# Mutating a minibinder against an Arabidopsis reverse transcriptase

The binder covers a mostly helical surface where leucines and aromatic side chains form a nonpolar strip, bordered by lysines and arginines. This surface belongs to a non-LTR retroelement reverse transcriptase from Arabidopsis, possibly represented here by one domain.

Target: MRRWGLSIPSDCVLCSGNAEFREHLFFGCGVSFAVWGNFMFRASLTPPLLFMDCLTWVLSPSRDPNISLIIKLVFQASIYFLWKERNRRLHDHASRSSTAIIKEIKVILTAKLDPLSRRSEFDAPDNSLLSTWFRYFN

Starting binder, 65 residues: LSGFKELSEEEIIFFKKMLQIQVGILKDEGEPDPREKAYEILKEQYPDLPDDVKEELKEYAKNLN

Co-folded model of the target and the binder:
């Protein structure tokens, strides 16, 4: 469905298949599901499939505060990079694979979590944000 | 050609939900001004949003809990 005032194909520009609905872009299409699912399935998490339910879930996804924050950050990064990739394909005729997007998210998450892990005076090194990231999500 | 585009109501709702999530992240990180910072981050991440949409999102962020 076209929402931008430009001539945009009705098909999803990420997978060239289904119409670009919010639920398809996040995370119903093969590209978007591969990105989000890579992090969720590695951590043995089963987030809701419907995007609106997933948004609610992400607000409080775990009782573990480190896992909860990482899920929020991975969700935000996944949304941002998929949105950016959609826009790149529409405007610049350049594309990136889901594998390339996942790799970029890993780099960004590691860079963000390292200083956050140092700011907590009460976190033990073996139970930090960064150690949780590498143990369960990376 | 113009870098600005008219957004649908559904796309504006999407950015509002992203602000909610960003505020939650910033609160978990101990940010003293999570609402203002969340809007600043969103503006940096999505610089091509129309100015009227940016203003609506700024006002929305001020009212988040």
């Amino acid at each position: 469905m076209r929402r931008w005032g430009l001539s945009i194909p009705s098909d999803c520009v990420l997978c060239s298949g289904n119409a670009e609905f919010r639920e398809h872009l996040f995370f119903g299409c093969g590209v978007s599901f591969a990105v989000w699912g890579n992090f969720m399935f590695r951590a043995s998490l089963t987030p809701p499939l419907l995007f609106m339910d997933c948004l609610t879930w992400v607000l409080s996804p775990s009782r573990d505060p480190n896992i909860s924050l990482i899920i929020k950050l991975v969700f935000q990064a996944s949304i941002y990079f998929l949105w950016k990739e959609r826009n790149r394909r529409l405007h610049d005729h350049a594309s990136r694979s889901s594998t390339a997007i996942i790799k970029e998210i890993k780099v960004i998450l590691t860079a963000k979590l390292d200083p956050l892990s140092r700011r907590s005076e009460f976190d033990a090194p073996d139970n930090s944000l960064l150690s949780t990231w590498f143990r369960y999500f990376n | 050609l113009s870098g600005f585009k008219e957004l649908s109501e559904e796309e504006i709702i999407f950015f509002k939900k992203m602000l909610q999530i960003q505020v939650g992240i910033l609160k978990d990180e101990g940010e003293p001004d999570p609402r203002e910072k969340a809007y600043e981050i969103l503006k940096e991440q999505y610089p091509d949003l129309p100015d009227d949409v940016k203003e609506e999102l700024k006002e929305y962020a001020k009212n988040l809990n």

Nothing here is measured: every structure and every effect on binding is computed.

The binder lays its first helix along the strip, with support from its second helix and the following loop. Each step mutates the parent, meaning the best binder so far.

## Step 1: valine in place of Tyr46

Problem: Is binding preserved in this variant?

Solution: Yes, predicted binding is essentially preserved. In the loop, tyrosine rests against target Trp83, whereas valine meets target Trp4, as binder Phe15 now does too. One nonpolar contact may compensate for another. The parent stays.

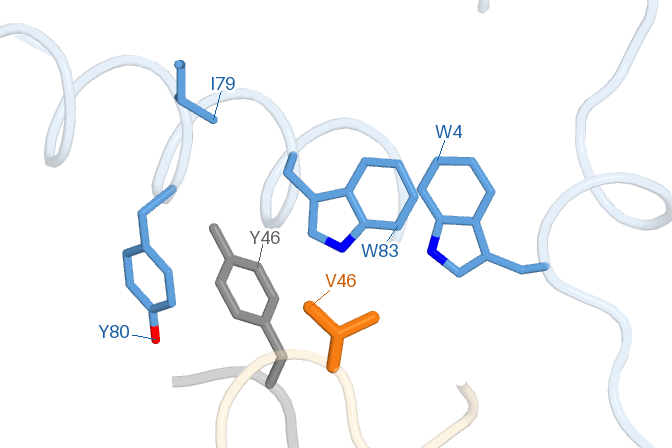
Valine (orange) in place of Tyr46 (gray), with target Trp4 and Trp83 (blue). Throughout, dashed lines are the polar contacts of just the one model drawn; only those that persist from model to model count as bonds in the text.

## Step 2: tryptophan in place of Glu10

Problem: Characterise the binding outcome of this mutation.

Solution: Improved binding is predicted. Early in the first helix, glutamate only grazes target Arg22, while tryptophan lies against target Arg22, Phe51 and Met52. Its broad ring probably buries nonpolar surface that a carboxylate cannot. Binder Glu11 also gains packing and a hydrogen bond with target Leu6. This variant becomes the parent.

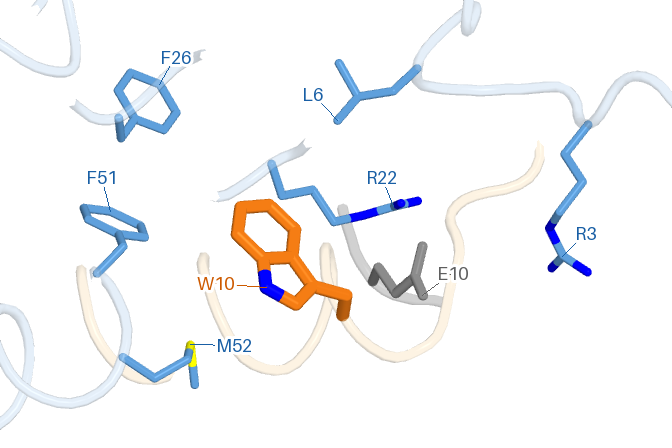
Tryptophan in place of Glu10, with target Arg22, Phe51 and Met52.

## Step 3: histidine in place of Glu6

Problem: Which way does affinity move?

Solution: Computed affinity stays about level. Neither side chain holds a lasting target contact, and binder Glu11 releases target Leu6 at no apparent cost. Glu6 remains.

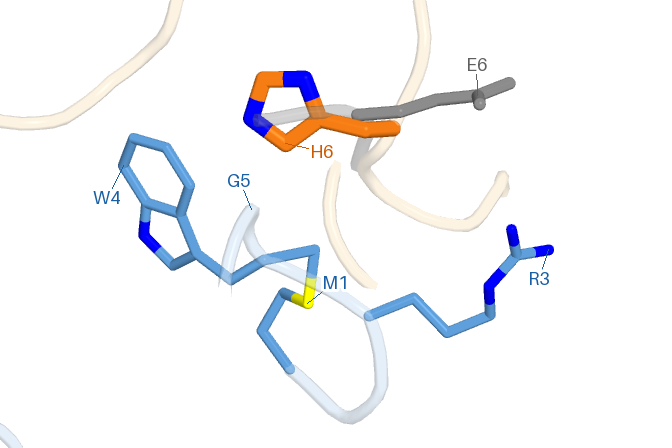
Histidine in place of Glu6, with target Arg3 and Trp4.

## Step 4: alanine in place of Asp28, tryptophan in place of Tyr46

Problem: Tell me whether these mutations affect binding.

Solution: They seem to: predicted binding improves greatly. Alanine keeps contact with target Leu69 but gives up aspartate's salt bridge to target Lys72. Tryptophan keeps target Trp83 but leaves target Tyr80, and binder Gln20 gains target Leu59. Alanine may stabilise the helix, or tryptophan may cover its neighbour better; this step cannot separate them. Both are carried forward.

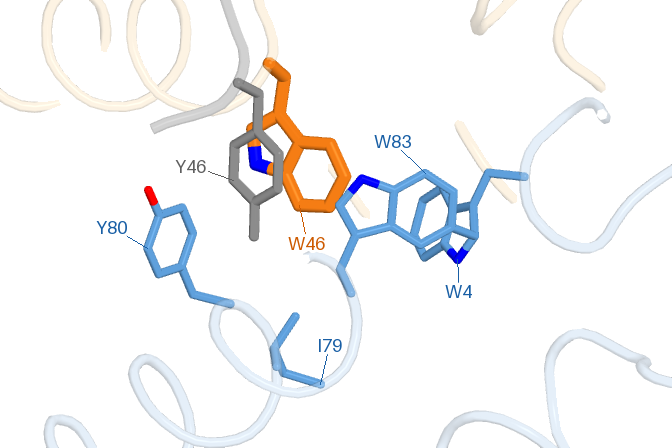
Tryptophan in place of Tyr46, with target Tyr80 and Trp83.

## Step 5: leucine in place of Lys5, valine in place of Ile13, lysine in place of Glu29

Problem: Does this variant preserve binding?

Solution: No, modelled binding is reduced. Position 5 loses target Arg3, while position 13 keeps target Met52. Position 29 loses its salt bridge to target Lys112 and brings positive charge to a basic patch, a plausible contributor. The parent stands.

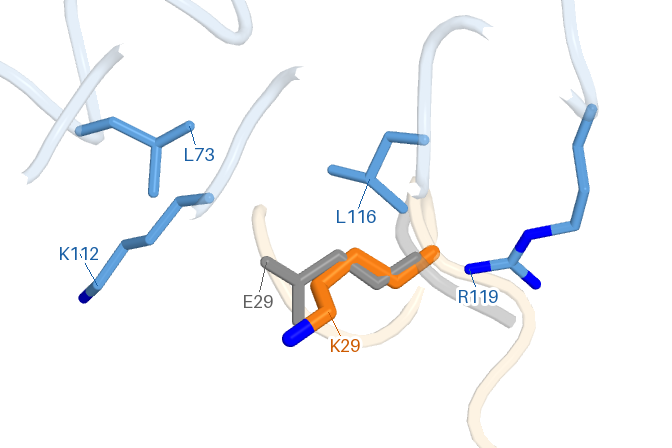
Lysine in place of Glu29, with target Lys112, Leu116 and Arg119.

## Step 6: glutamine in place of Trp10, methionine in place of Glu29, phenylalanine in place of Trp46

Problem: Characterise this variant's binding.

Solution: Impaired binding is expected. Glutamine merely brushes the patch that Trp10 covers. Methionine retains target Leu116 but loses the salt bridge to target Lys112 and the backbone hydrogen bond to target Arg119. Phenylalanine still meets target Trp83, so the other two mutations look likelier causes. None is kept.

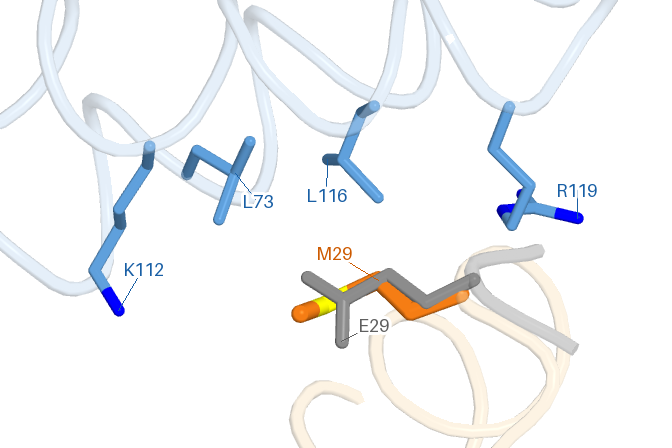
Methionine in place of Glu29, with target Lys112, Leu116 and Arg119.

## Step 7: glutamate in place of Phe4, glutamine in place of Leu7, tyrosine in place of Ile21

Problem: In which direction does affinity move?

Solution: Predicted affinity falls sharply, and the binder cannot be placed reliably. In the parent, which stays, Phe4 touches target Trp4, Leu7 has no regular partner, and Ile21 nestles among target Val58, Lys72 and Phe75. Tyrosine may be too bulky there, and glutamate poorly replaces an aromatic ring.

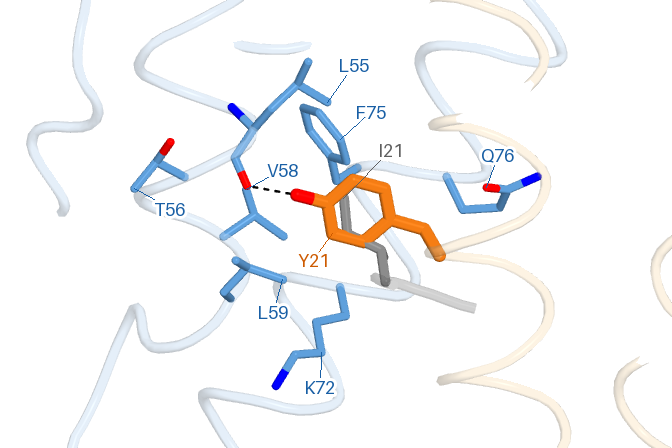
Tyrosine in place of Ile21, with target Val58, Lys72 and Phe75.

## Step 8: aspartate in place of Trp10, glutamine in place of Glu29, methionine in place of Trp46

Problem: Do these mutations affect binding?

Solution: Apparently so: computed binding weakens greatly. Aspartate loses target Phe51 and Met52, neutral glutamine loses target Lys112 and Arg119, and methionine leaves target Trp83. The binder shifts, perhaps because several anchors loosen together. The parent is retained.

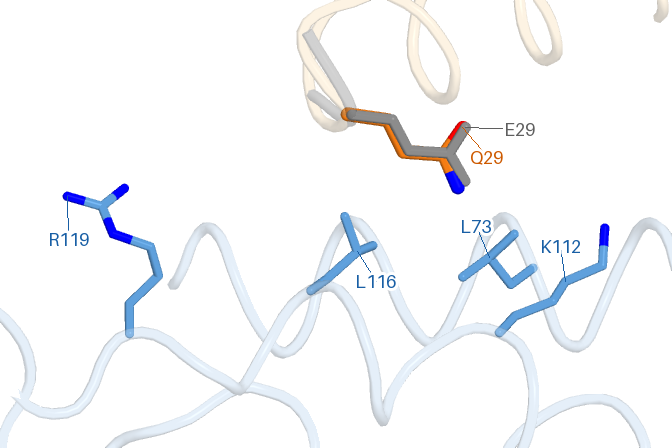
Glutamine in place of Glu29, with target Lys112 and Arg119.

## Step 9: isoleucine in place of Phe15, methionine in place of Lys17, phenylalanine in place of Ile25

Problem: Is binding preserved here?

Solution: No, it is predicted to be much reduced, with no dependable arrangement of the complex. The parent's Phe15 skims target Trp4, Lys17 leans on target Leu55, and Ile25 fits among target Leu69, Lys72, Leu73 and Gln76. A rigid ring could crowd that last site. All three mutations are dropped.

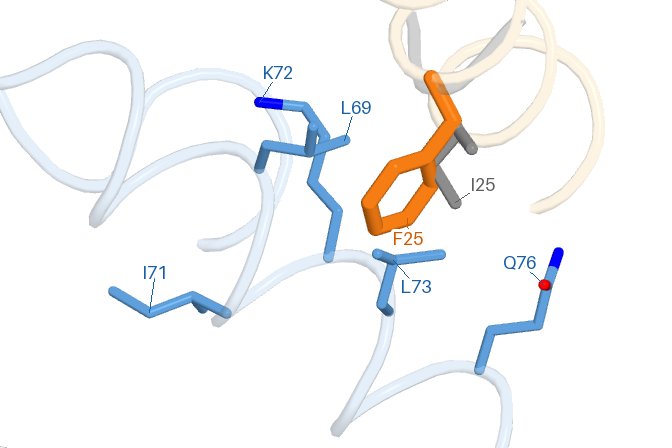
Phenylalanine in place of Ile25, overlaid on the parent's pose, with target Leu69 and Leu73.

## Step 10: tryptophan in place of Glu6

Problem: Describe the binding outcome.

Solution: Modelled binding is essentially unchanged. Glutamate here grazes target Leu6, whereas tryptophan reaches target Met1, Arg2 and Arg3. That chain end may be too mobile to reward extra packing. The parent stays.

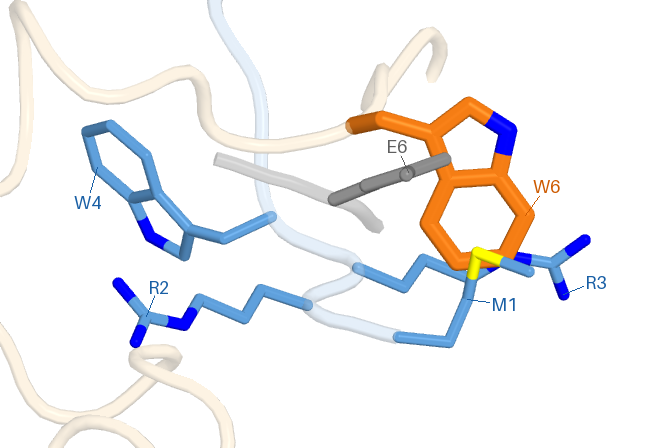
Tryptophan in place of Glu6, with target Met1, Arg2 and Arg3.

## Step 11: glutamine in place of Leu7, tyrosine in place of Ile13, arginine in place of Gln22

Problem: Where does affinity go with these mutations?

Solution: Upward, by prediction. Position 7 still lacks a steady partner, and tyrosine inherits the contact with target Met52. Binder Arg22 keeps the hydrogen bond to target Gln76 and also lays its long side chain against it. The binder shifts, its Met18 backbone and Ile21 making new contacts with that glutamine. This closer fit may explain the gain, though no mutation is isolated. All three enter the parent.

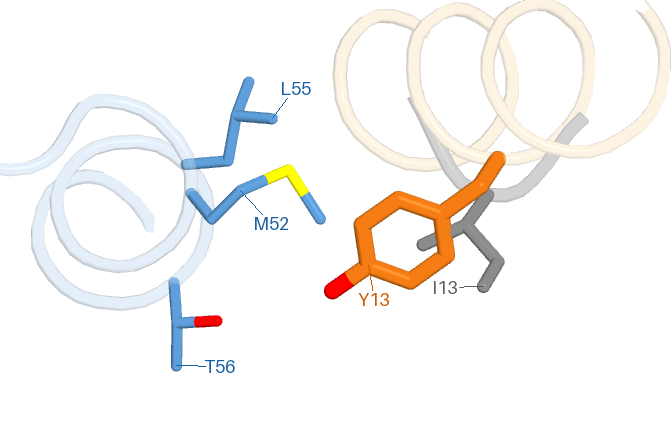
Tyrosine in place of Ile13, with target Met52, Leu55 and Thr56.

## Step 12: tyrosine in place of Trp46

Problem: Tell me whether this mutation affects binding.

Solution: It doesn't appear to in the predictions. Tyrosine loses target Ile79 but keeps target Trp83, so either ring seems adequate. This hints that Ala28 matters in step 4, although the background differs. Trp46 remains.

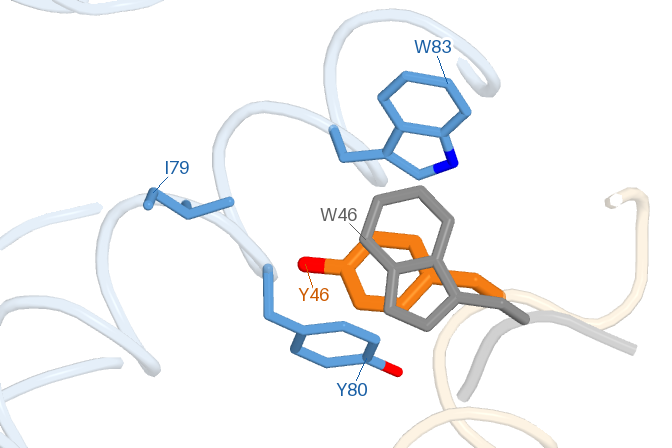
Tyrosine in place of Trp46, with target Ile79 and Trp83.

## Step 13: arginine in place of Glu11, aspartate in place of Lys17, leucine in place of Gln20

Problem: Is binding maintained in this variant?

Solution: No, expected binding is far weaker. Glu11 has no steady partner, whereas arginine reaches target Trp83 and approaches target Arg86, which may repel it. Positions 17 and 20 keep target Leu55 and Leu59, respectively. The binder shifts, however, pulling its Trp10 and Tyr13 off target Met52. The parent stands.

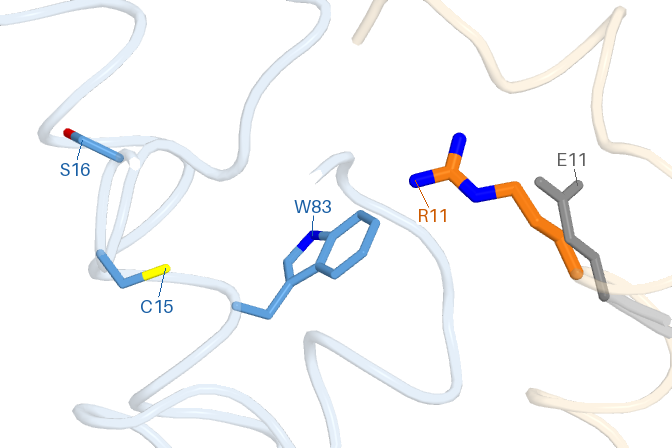
Arginine in place of Glu11, with target Cys15, Ser16 and Trp83.

## Step 14: leucine in place of Gln7, glutamate in place of Trp10, proline in place of Ile25

Problem: Characterise the effect on binding.

Solution: Severely impaired binding is predicted, without a trustworthy structure. Gln7 has no lasting contact to lose, but glutamate removes the ring covering target Phe51 and Met52. Proline, lacking a backbone amide hydrogen, probably distorts the helix where Ile25 meets target Leu69 and Leu73. None is adopted.

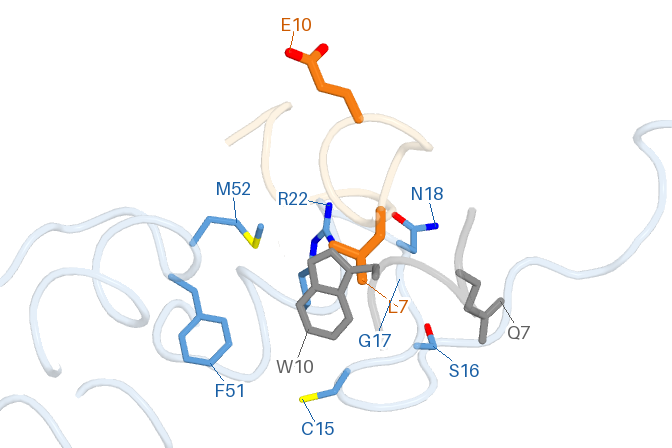
Glutamate in place of Trp10 and leucine in place of Gln7, overlaid on the parent's pose, with target Arg22, Phe51 and Met52.

## Step 15: asparagine in place of Tyr13, glutamate in place of Ile25

Problem: Which way does affinity shift?

Solution: Computed affinity drops steeply, and the binder's placement becomes uncertain. Asparagine offers target Met52 less surface than tyrosine does, while glutamate would bury a charge where isoleucine meets target Leu69 and Leu73. Either could be costly. The parent stays.

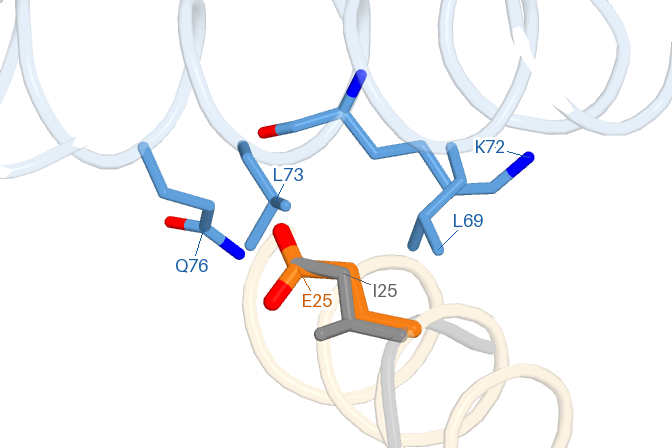
Glutamate in place of Ile25, with target Leu69, Lys72 and Leu73.

## Step 16: isoleucine in place of Phe4, proline in place of Ala28

Problem: Does this pair affect binding?

Solution: It seems to: modelled binding weakens drastically, and no convincing complex emerges. Phe4 has no steady target contact in this parent, whereas Ala28 touches target Leu69. Helix disruption by proline is the likelier explanation. Neither mutation is kept.

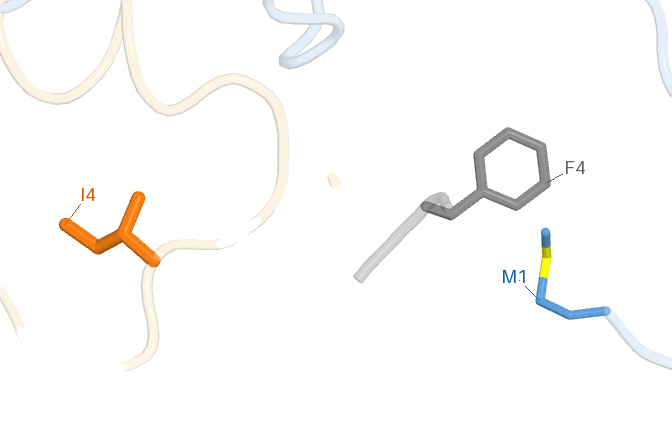
Isoleucine in place of Phe4, overlaid on the parent's pose, with target Met1.

## Step 17: tyrosine in place of Gln20, serine in place of Ile21, leucine in place of Ile25

Problem: Is binding preserved with these mutations?

Solution: No, predicted binding is greatly reduced, and the new contacts cannot be read reliably. The parent's Gln20 meets target Leu59, while Ile21 touches target Val58, Leu59, Lys72, Phe75 and Gln76. Small, polar serine probably leaves that hollow unfilled, and leucine's different branching may fit poorly beside target Leu69. The parent is retained.

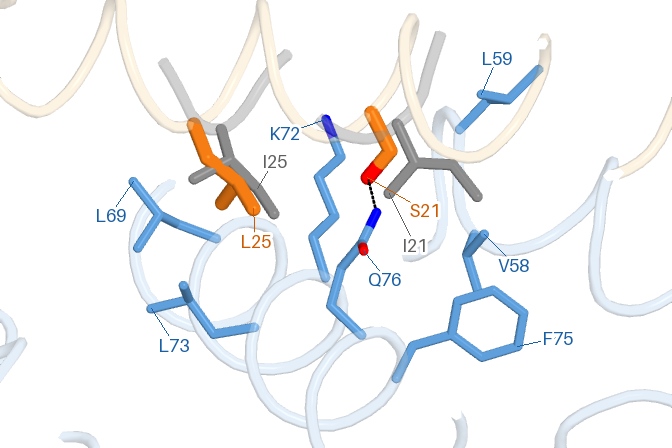
Serine in place of Ile21 and leucine in place of Ile25, with target Val58, Leu69 and Phe75.

## Step 18: leucine in place of Met18

Problem: Characterise this mutation's outcome.

Solution: Binding is expected to be about unchanged. Leucine keeps the backbone hydrogen bond to target Gln76 but loses methionine's packing against target Gln76 and Ile79, and binder Arg22 loses its hydrogen bond. The contacts do not explain this tolerance. Met18 stays.

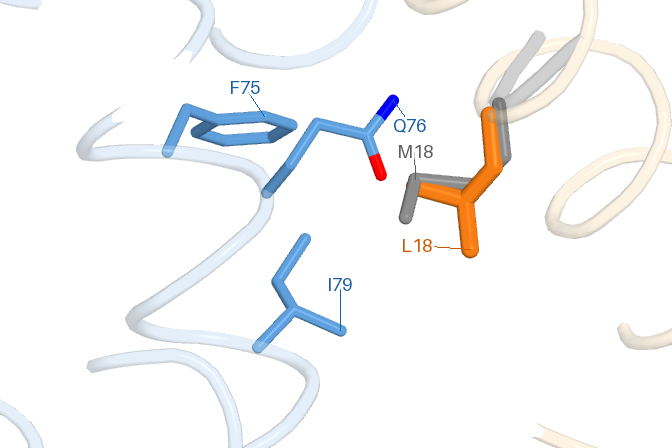
Leucine in place of Met18, with target Phe75, Gln76 and Ile79.

## The resulting design

The step 11 variant is best overall, with predicted binding far better than the start's. It carries forward Gln7, Trp10, Tyr13, Arg22, Ala28 and Trp46, and its interface is modelled with confidence.

Final binder: LSGFKEQSEWEIYFFKKMLQIRVGILKAEGEPDPREKAYEILKEQWPDLPDDVKEELKEYAKNLN

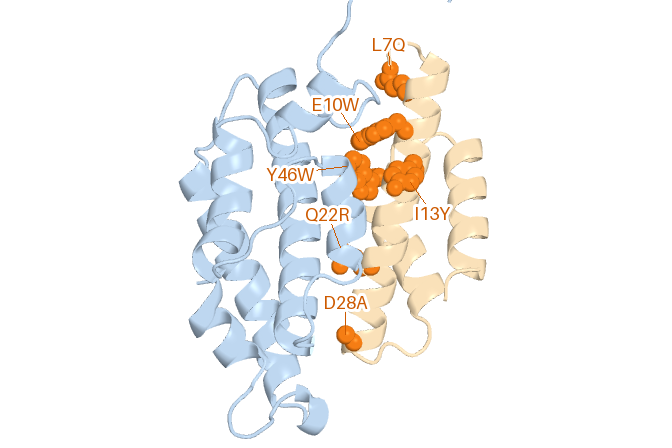
The final complex, with the target pale blue, the binder pale orange and side chains that differ from the start as orange spheres.

## What this target wants

The predictions favor an unbroken helix with a largely nonpolar face. The clearest preference is tryptophan at binder position 10, covering target Arg22, Phe51 and Met52. Combined mutations suggest keeping isoleucines at 21 and 25, alanine at 28, and glutamate at 29 opposite target Lys112.

In the favored design, binder Tyr13 and Phe14 extend the nonpolar face, while binder Met18 and Arg22 engage target Gln76. Position 18 also accepts leucine, position 46 takes tryptophan or tyrosine beside target Trp83, and position 6 seems indifferent.

The predictions disfavor variants with proline in the first helix, small polar residues at 10, or aromatic or polar replacements at 21 and 25. Positive charge at 11 or 29, near basic target residues, also looks unfavorable. Each of these cautions is inferred from mutations made together.